The target was a tail assembly chaperone from Burkholderiales, or possibly a single domain of it, and the binder was a 67-residue minibinder. Every statement about binding below rests on a computed assessment of a predicted structure, and nothing was measured.

Target sequence: MAISIVVSETVSFKVKGTINNATGTPEPFDFRLTCERLDQEQINAKQKEDGEQPLADFLVEVTTDWSGVKTQAKENVPFSEDAYRSLLKIPGLAYLTYRTYLAEVGAKEKN

Starting binder: SEPEEYRRRFGRRFAAILRDFGFTEEEVAEEERRYREEVERRRPSDFDEYFAVMSEAIDQALAERAQ

The two are predicted to dock like this:
């Protein structure tokens, strides 16, 4: 690319959705992640050929912090790799997070 | 070639994501057929285009499951 555009070295974004609780009632979740901003070449380099790398492994590599993740006692959970991997075991959350990340690191059309 | 590599990569990732959402093997096979039809129709050529096709197929599969 011959153009030079000033961009931040990190991105911060919210991951929102619902998951069903133990009685099947949808509960909303909303938390924020801070991640490294990678370009397409860097993203390709971090993913294995054939698409076999679990999404959680990629996300752990690029995520540096979170906020809004709480226990049932409403206490903040500090960011750690172990805590993040546990959170990402929620079905579909790794994909939702990955999709949100890709949208945030790329150029966006204003609407 | 890079387009062939993206075809394999996104095909495998598509299936893995649906299984993570709890789709059965039969459901995944049906959705894989539909996804491959979209790839042939849209002829994606780079990462962003493949990701868009995959993401839309996942969204459609989830929307149909919710009905």
């Amino acid at each position: 690319m011959a153009i030079s555009i000033v961009v931040s070295e990190t991105v911060s974004f919210k991951v929102k959705g619902t998951i069903n609780n133990a009685t099947g009632t949808p509960e909303p979740f909303d938390f924020r992640l801070t991640c490294e901003r990678l370009d397409q070449e860097q993203i390709n380099a971090k993913q294995k050929e054939d698409g076999e790398q679990p999404l959680a492994d990629f996300l752990v590599e690029v995520t540096t912090d979170w906020s809004g993740v709480k226990t049932q006692a409403k206490e903040n959970v500090p960011f750690s790799e172990d805590a993040y991997r546990s959170l990402l075991k929620i079905p579909g959350l790794a994909y939702l997070t990955y999709r949100t990340y890709l949208a945030e690191v790329g150029a966006k059309e204003k609407n | 070639s890079e387009p062939e590599e993206y075809r394999r990569r996104f095909g495998r990732r598509f299936a893995a994501i649906l299984r993570d959402f709890g789709f059965t093997e039969e459901e995944v096979a049906e959705e894989e057929r539909r996804y491959r039809e979209e790839v042939e129709r849209r002829r994606p050529s780079d990462f962003d285009e493949y990701f868009a096709v995959m993401s839309e197929a996942i969204d459609q599969a989830l929307a149909e499951r919710a009905q």

The site comprised helical stretches of the target around Gln40 to Asn44 and Tyr95 to Leu102, together with nearby loops that included Gln47 to Pro54 and Ile90 to Gly92. The binder met it with its first and third helices. Each mutant was built on the current lead, the best design up to that point, and compared with it.

## F47Q

Phe47, in the binder's third helix, lay against the target's Gln40 and Leu102. Its replacement by glutamine was predicted to decrease binding, and the starting design remained the lead. The mutant could not be placed reliably on the target, so its contacts were unknown. A polar amide was probably a poor substitute for a ring beside leucine.

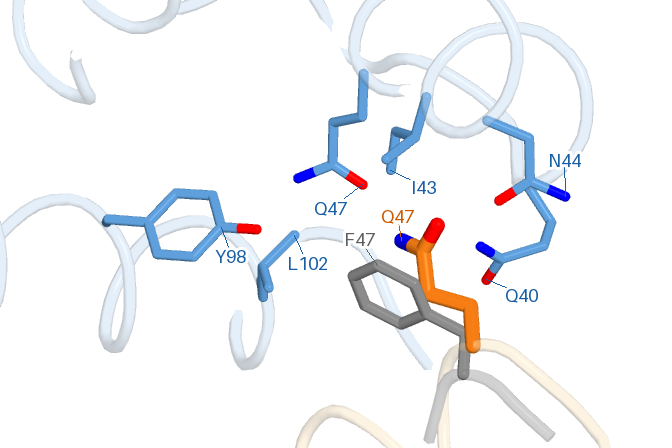
F47Q near target Gln40, Ile43 and Leu102, with the old side chain gray, the new one orange and target residues blue. Here and below, any dashes link polar atoms that lie close in one sampled model; the discussion ignores those that don't recur across predictions.

## F21Y

Phe21, in the first helix, rested on the target's Gly92 and Tyr95. Relative to the current lead, F21Y improved predicted binding, and it was carried forward. Tyr21 kept the contact with Gly92 but not, in this model, with Tyr95, and its hydroxyl showed no hydrogen bond to the target. The contacts did not explain the gain.

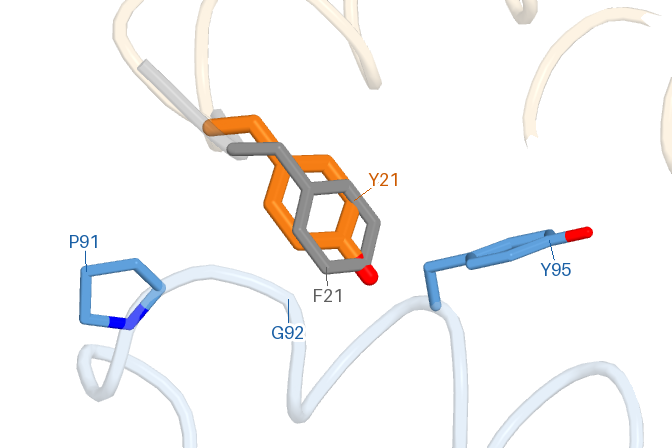
F21Y beside target Pro91, Gly92 and Tyr95.

## F47G

F47G removed the binder side chain that had covered the target's Gln40 and Leu102. It lowered the computed affinity sharply and was discarded. As with glutamine, no dependable binding arrangement emerged. Both results suggested a need for nonpolar bulk here, and glycine may also have loosened the helix.

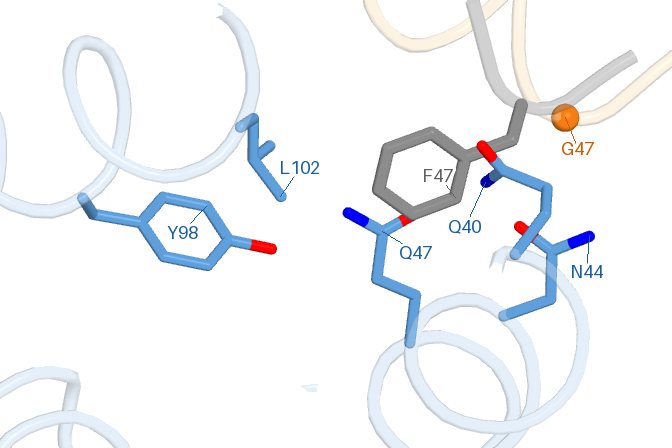
F47G with target Gln40, Tyr98 and Leu102.

## E2R and D48W

This mutant combined E2R in the first helix with D48W in the third, replacing acidic residues that had no steady contact with the target. In the modelled complex it bound more favorably than the current lead, and both changes were retained. Arg2 formed a salt bridge with the target's Glu41, while Trp48 lay against its Leu102 and Gly106. Charge pairing and added nonpolar burial were both plausible benefits, but their shares could not be separated.

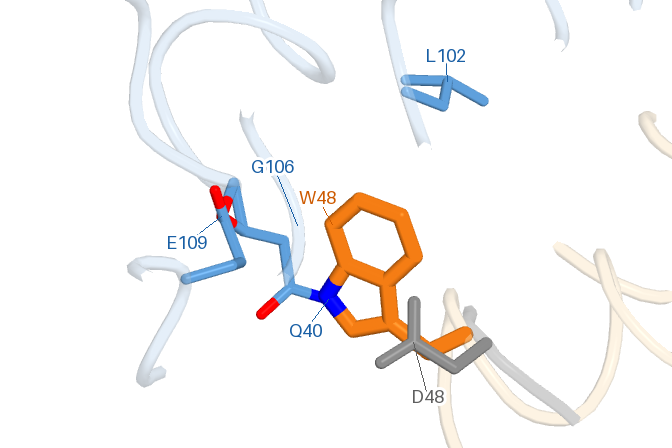
D48W, one of the paired changes, near target Gln40, Leu102 and Gly106.

## R2F

R2F replaced the arginine newly paired with the target's Glu41. The predicted effect on binding was a decrease, so Arg2 stayed. Phe2 found no lasting partner, and the salt bridge from binder Arg8 to target Asp50 also disappeared. A positive charge appeared more useful than a hydrophobic ring beside this glutamate.

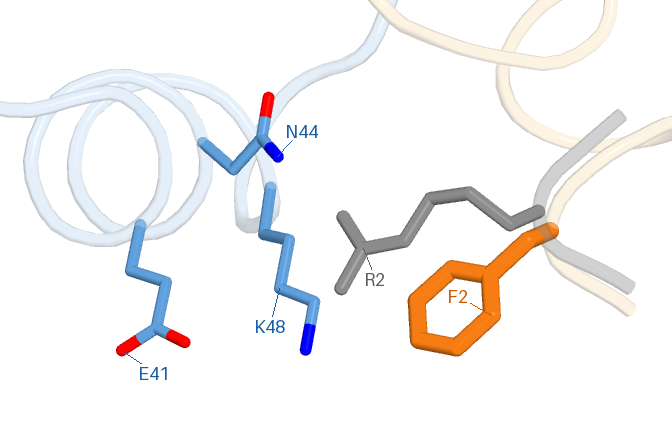
R2F near target Glu41, Asn44 and Lys48.

## D59E

Asp59, in the third helix, formed a salt bridge with the target's Arg99. Compared with the current lead, D59E reduced predicted binding and was not kept. Glu59 made the same bridge, so the contacts gave no clear reason. The longer, more flexible side chain may have paid more to hold that geometry.

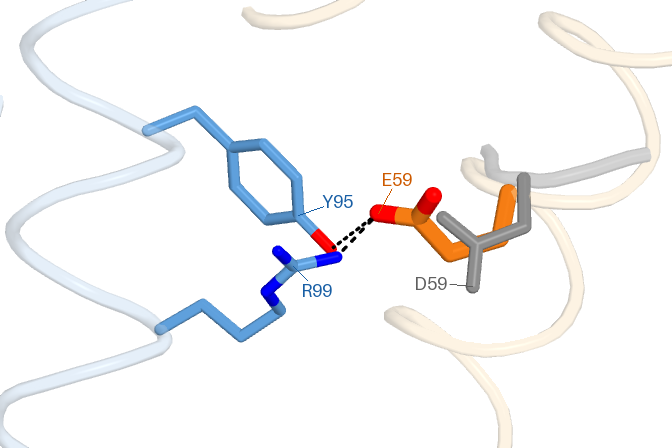
D59E with target Tyr95 and Arg99.

## F51W

Phe51, in the third helix, sat against the target's Tyr98, Arg99 and Leu102. F51W lowered the expected affinity, leaving the lead unchanged. Trp51 preserved these contacts and also reached Tyr95, but binder Arg8 lost its bridge to Asp50 and binder Arg9 its hydrogen bond to Asn44. The larger ring may have disturbed the seating of the first helix.

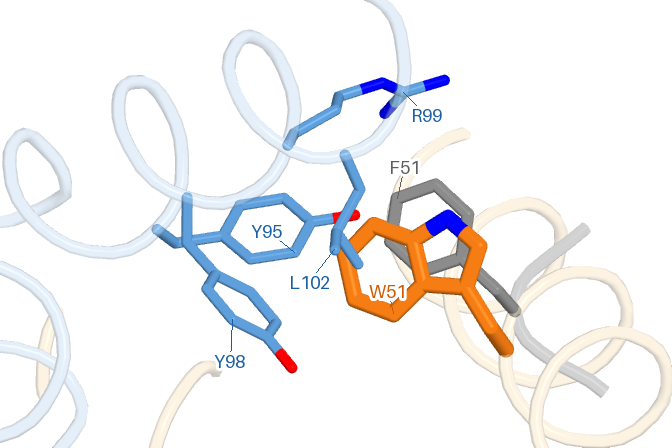
F51W among target Tyr95, Tyr98, Arg99 and Leu102.

## R9E and F51V

R9E replaced a first-helix arginine that hydrogen-bonded to the target's Asn44 and touched Asp50, while F51V replaced the ring against Tyr98, Arg99 and Leu102. The modelled mutant bound less favorably than the current lead, and neither change was adopted. Glu9 still bonded to Asn44, but Val51 reached only Leu102.

The binder also shifted. Its Arg12 gained contact with target Glu49, and its Arg13 with Asn44 and Gln47. The hydrogen bond from binder Tyr6 to Asn44 was lost, as were the bridges from Arg8 to Asp50 and Arg12 to Glu52. This mutant alone could not assign the loss to either change.

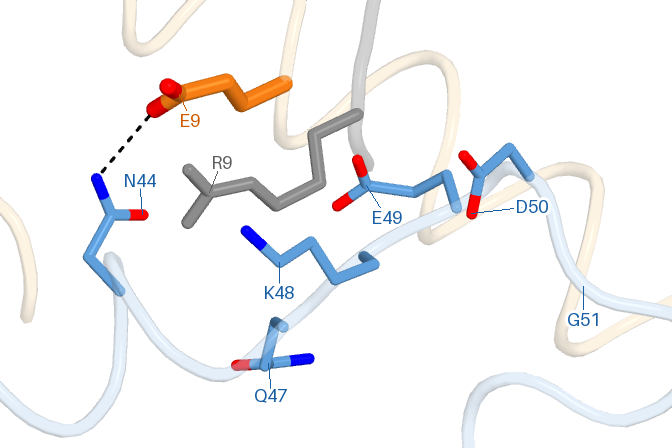
R9E, one of the paired changes, near target Asn44, Gln47 and Asp50.

## R8Q

Arg8, in the first helix, was paired with Asp50 in a target loop. For R8Q, computed binding decreased, and the arginine was retained. Gln8 made no steady contact, and binder Asp20 lost touch with target Pro91. A shorter, neutral side chain presumably could not replace the attraction to this acidic loop.

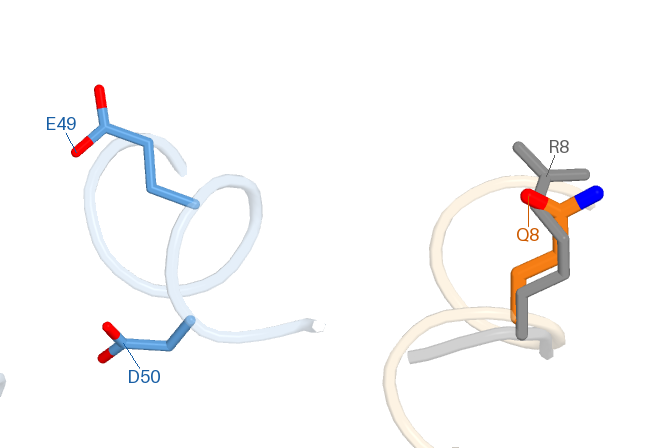
R8Q beside target Glu49 and Asp50.

## Y6R

In the current lead, Tyr6 of the first helix hydrogen-bonded to the target's Gln40 and Asn44. Y6R greatly reduced predicted binding and was set aside. Arg6 held neither partner, and the links from binder Arg8 to Asp50 and Arg9 to Asn44 vanished. The rigid ring had probably positioned its hydroxyl between these amides in a way that flexible arginine could not reproduce.

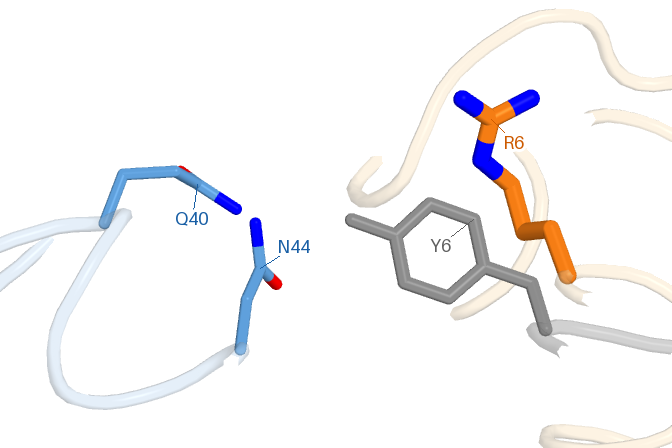
Y6R with target Gln40 and Asn44.

## F51V

F51V was next made alone, again replacing the ring against the target's Tyr98, Arg99 and Leu102. It lowered the modelled affinity steeply, and Phe51 remained. Val51 touched only Leu102. Although binder Trp48 gained a hydrogen bond to Gln40, Arg8 lost Asp50, and Asp20 lost both Pro91 and the Gly92 backbone. Valine seemed too small for the space. The milder loss in the double mutant hinted that R9E had partly compensated.

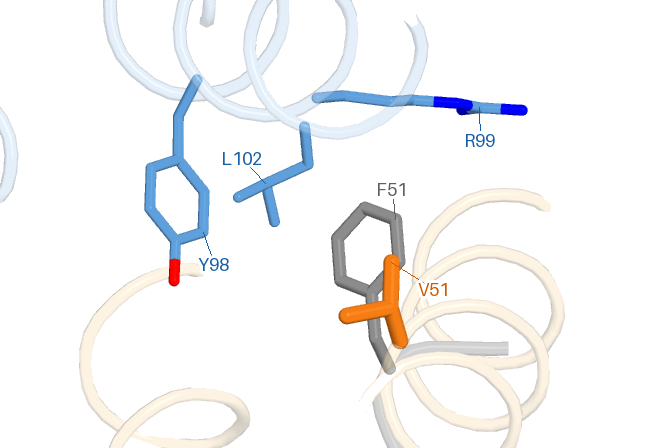
F51V near target Tyr98, Arg99 and Leu102.

## R9L

R9L exchanged the arginine that bonded to the target's Asn44 and touched Asp50 for a nonpolar residue. In the predicted complex, this mutant bound more favorably than the current lead and took its place. Leu9 settled against target Gln47, binder Arg8 added close contact with Asp50, and binder Arg13 gained hydrogen bonds to Gln53 and Tyr98. Removing a charge from an arginine-rich helix face may have let the neighbors engage better, with leucine supplying a suitable shape.

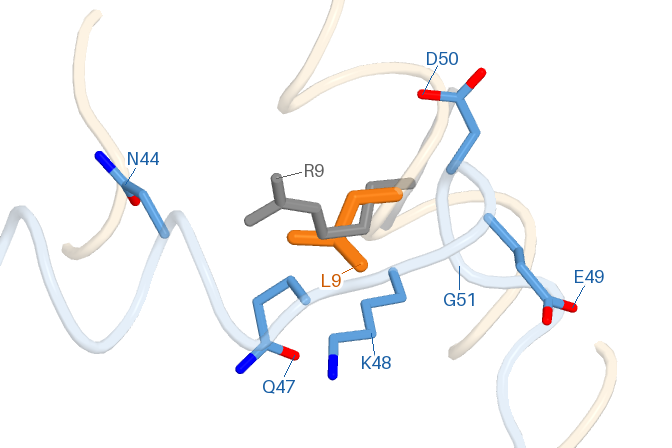
R9L near target Asn44, Gln47 and Asp50.

## F51L

In the new lead, binder Phe51 contacted the target's Arg99 and Leu102. The predicted result of F51L was a large decrease in binding, and it was dropped. Leu51 kept only Leu102, and the bridges from binder Arg2 to Glu41 and Arg12 to Asp50 were lost. Hydrophobicity alone appeared insufficient, perhaps because a flat ring was needed to lie along Arg99.

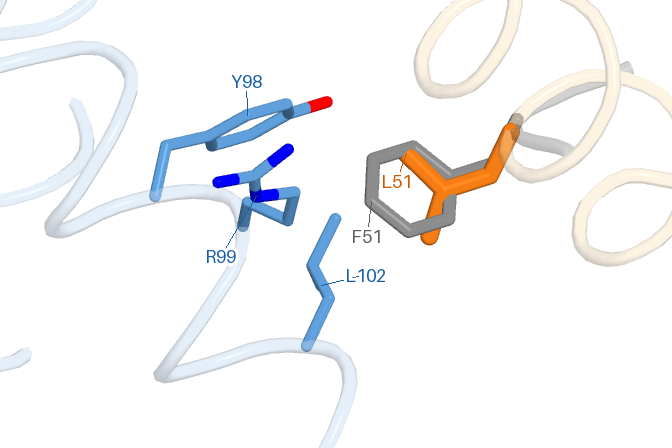
F51L with target Tyr98, Arg99 and Leu102.

## L9V

L9V shortened the binder side chain resting on the target's Gln47. Against the current lead it reduced computed binding markedly, so Leu9 stayed. Val9 still touched Gln47, but binder Arg12 lost its bridge to Asp50, and Arg13 its hydrogen bonds to the side chain and backbone of Gln53. Valine's shorter reach and weaker helix preference may have unsettled these neighbors, implying that leucine had offered more than the removal of a charge.

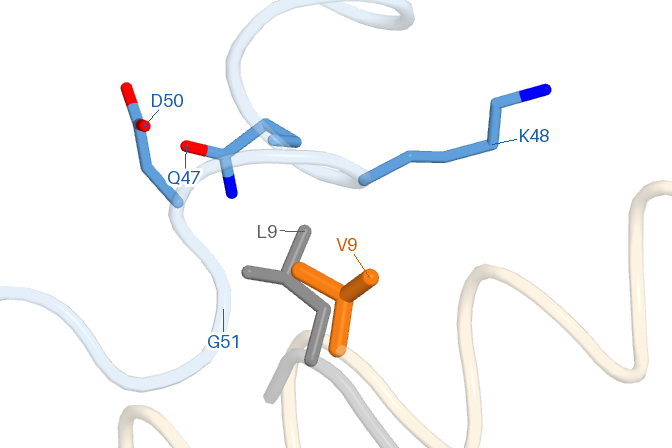
L9V beside target Gln47, Lys48 and Asp50.

## F51R

F51R put a positive charge in place of the ring that met the target's Arg99 and Leu102. It lowered the predicted affinity severely and was not carried forward. The model gave no trustworthy placement from which to read contacts. Repulsion from Arg99 and the cost of burying a charge beside Leu102 were likely causes.

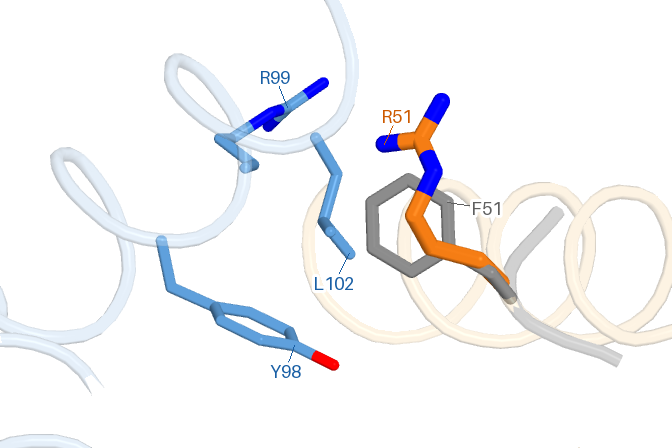
F51R near target Tyr98, Arg99 and Leu102.

## D20V

Asp20, in the first helix, touched the target's Pro91 and hydrogen-bonded to the backbone of Gly92. In the modelled complex, D20V bound far less favorably than the current lead and was rejected. Val20 kept Pro91 but could not make the hydrogen bond. Binder Arg13 gained a bond to the target's Lys48 backbone and binder Phe47 a contact with target Gln47, while Arg8 and the Arg12 backbone bond both came away from Asp50. The aspartate had probably helped hold the whole helix in register.

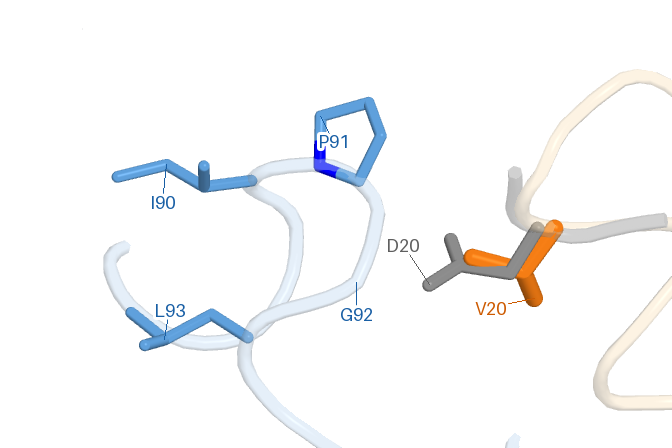
D20V with target Ile90, Pro91, Gly92 and Leu93.

## What the target favored

The best design was the lead established by R9L, carrying E2R, R9L, F21Y and D48W. It was predicted to bind far better than the starting design, with a confidently modelled interface.

Final binder: SRPEEYRRLFGRRFAAILRDYGFTEEEVAEEERRYREEVERRRPSDFWEYFAVMSEAIDQALAERAQ

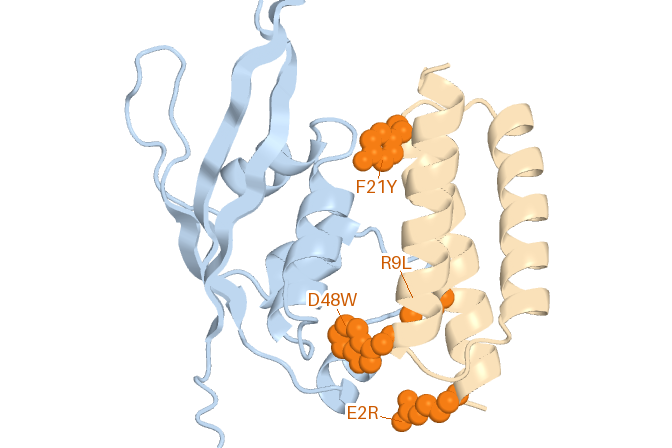
The final complex, with the target pale blue, the binder pale orange and side chains differing from the start as orange spheres.

The predictions favored aromatic side chains on the third helix around the target's Leu102. Phe47 and Trp48 also covered Ile43, while Phe51 lay along Arg99 and was preferred to tryptophan, leucine, valine and arginine. Aspartate suited position 59, opposite Arg99, better than glutamate.

On the first helix, they favored arginine at position 2 for the target's Glu41 and at position 8 for Asp50, tyrosine at 6 for Asn44, and leucine at 9 for Gln47. Position 20 did better with aspartate, which bonded to the Gly92 backbone, and position 21 with tyrosine. The final model also placed binder Arg12 against Asp50 and Glu52, Arg13 against Gln53 and Tyr98, and Ile17 and Ile58 against Tyr95, although these were never varied.

The changes to avoid, on these predictions, were removing the ring at 47, resizing or charging position 51, shortening Leu9, and giving up the polar partners at 2, 6, 8 and 20. A preserved local contact was no guarantee, since several mutants kept one while losing interactions elsewhere.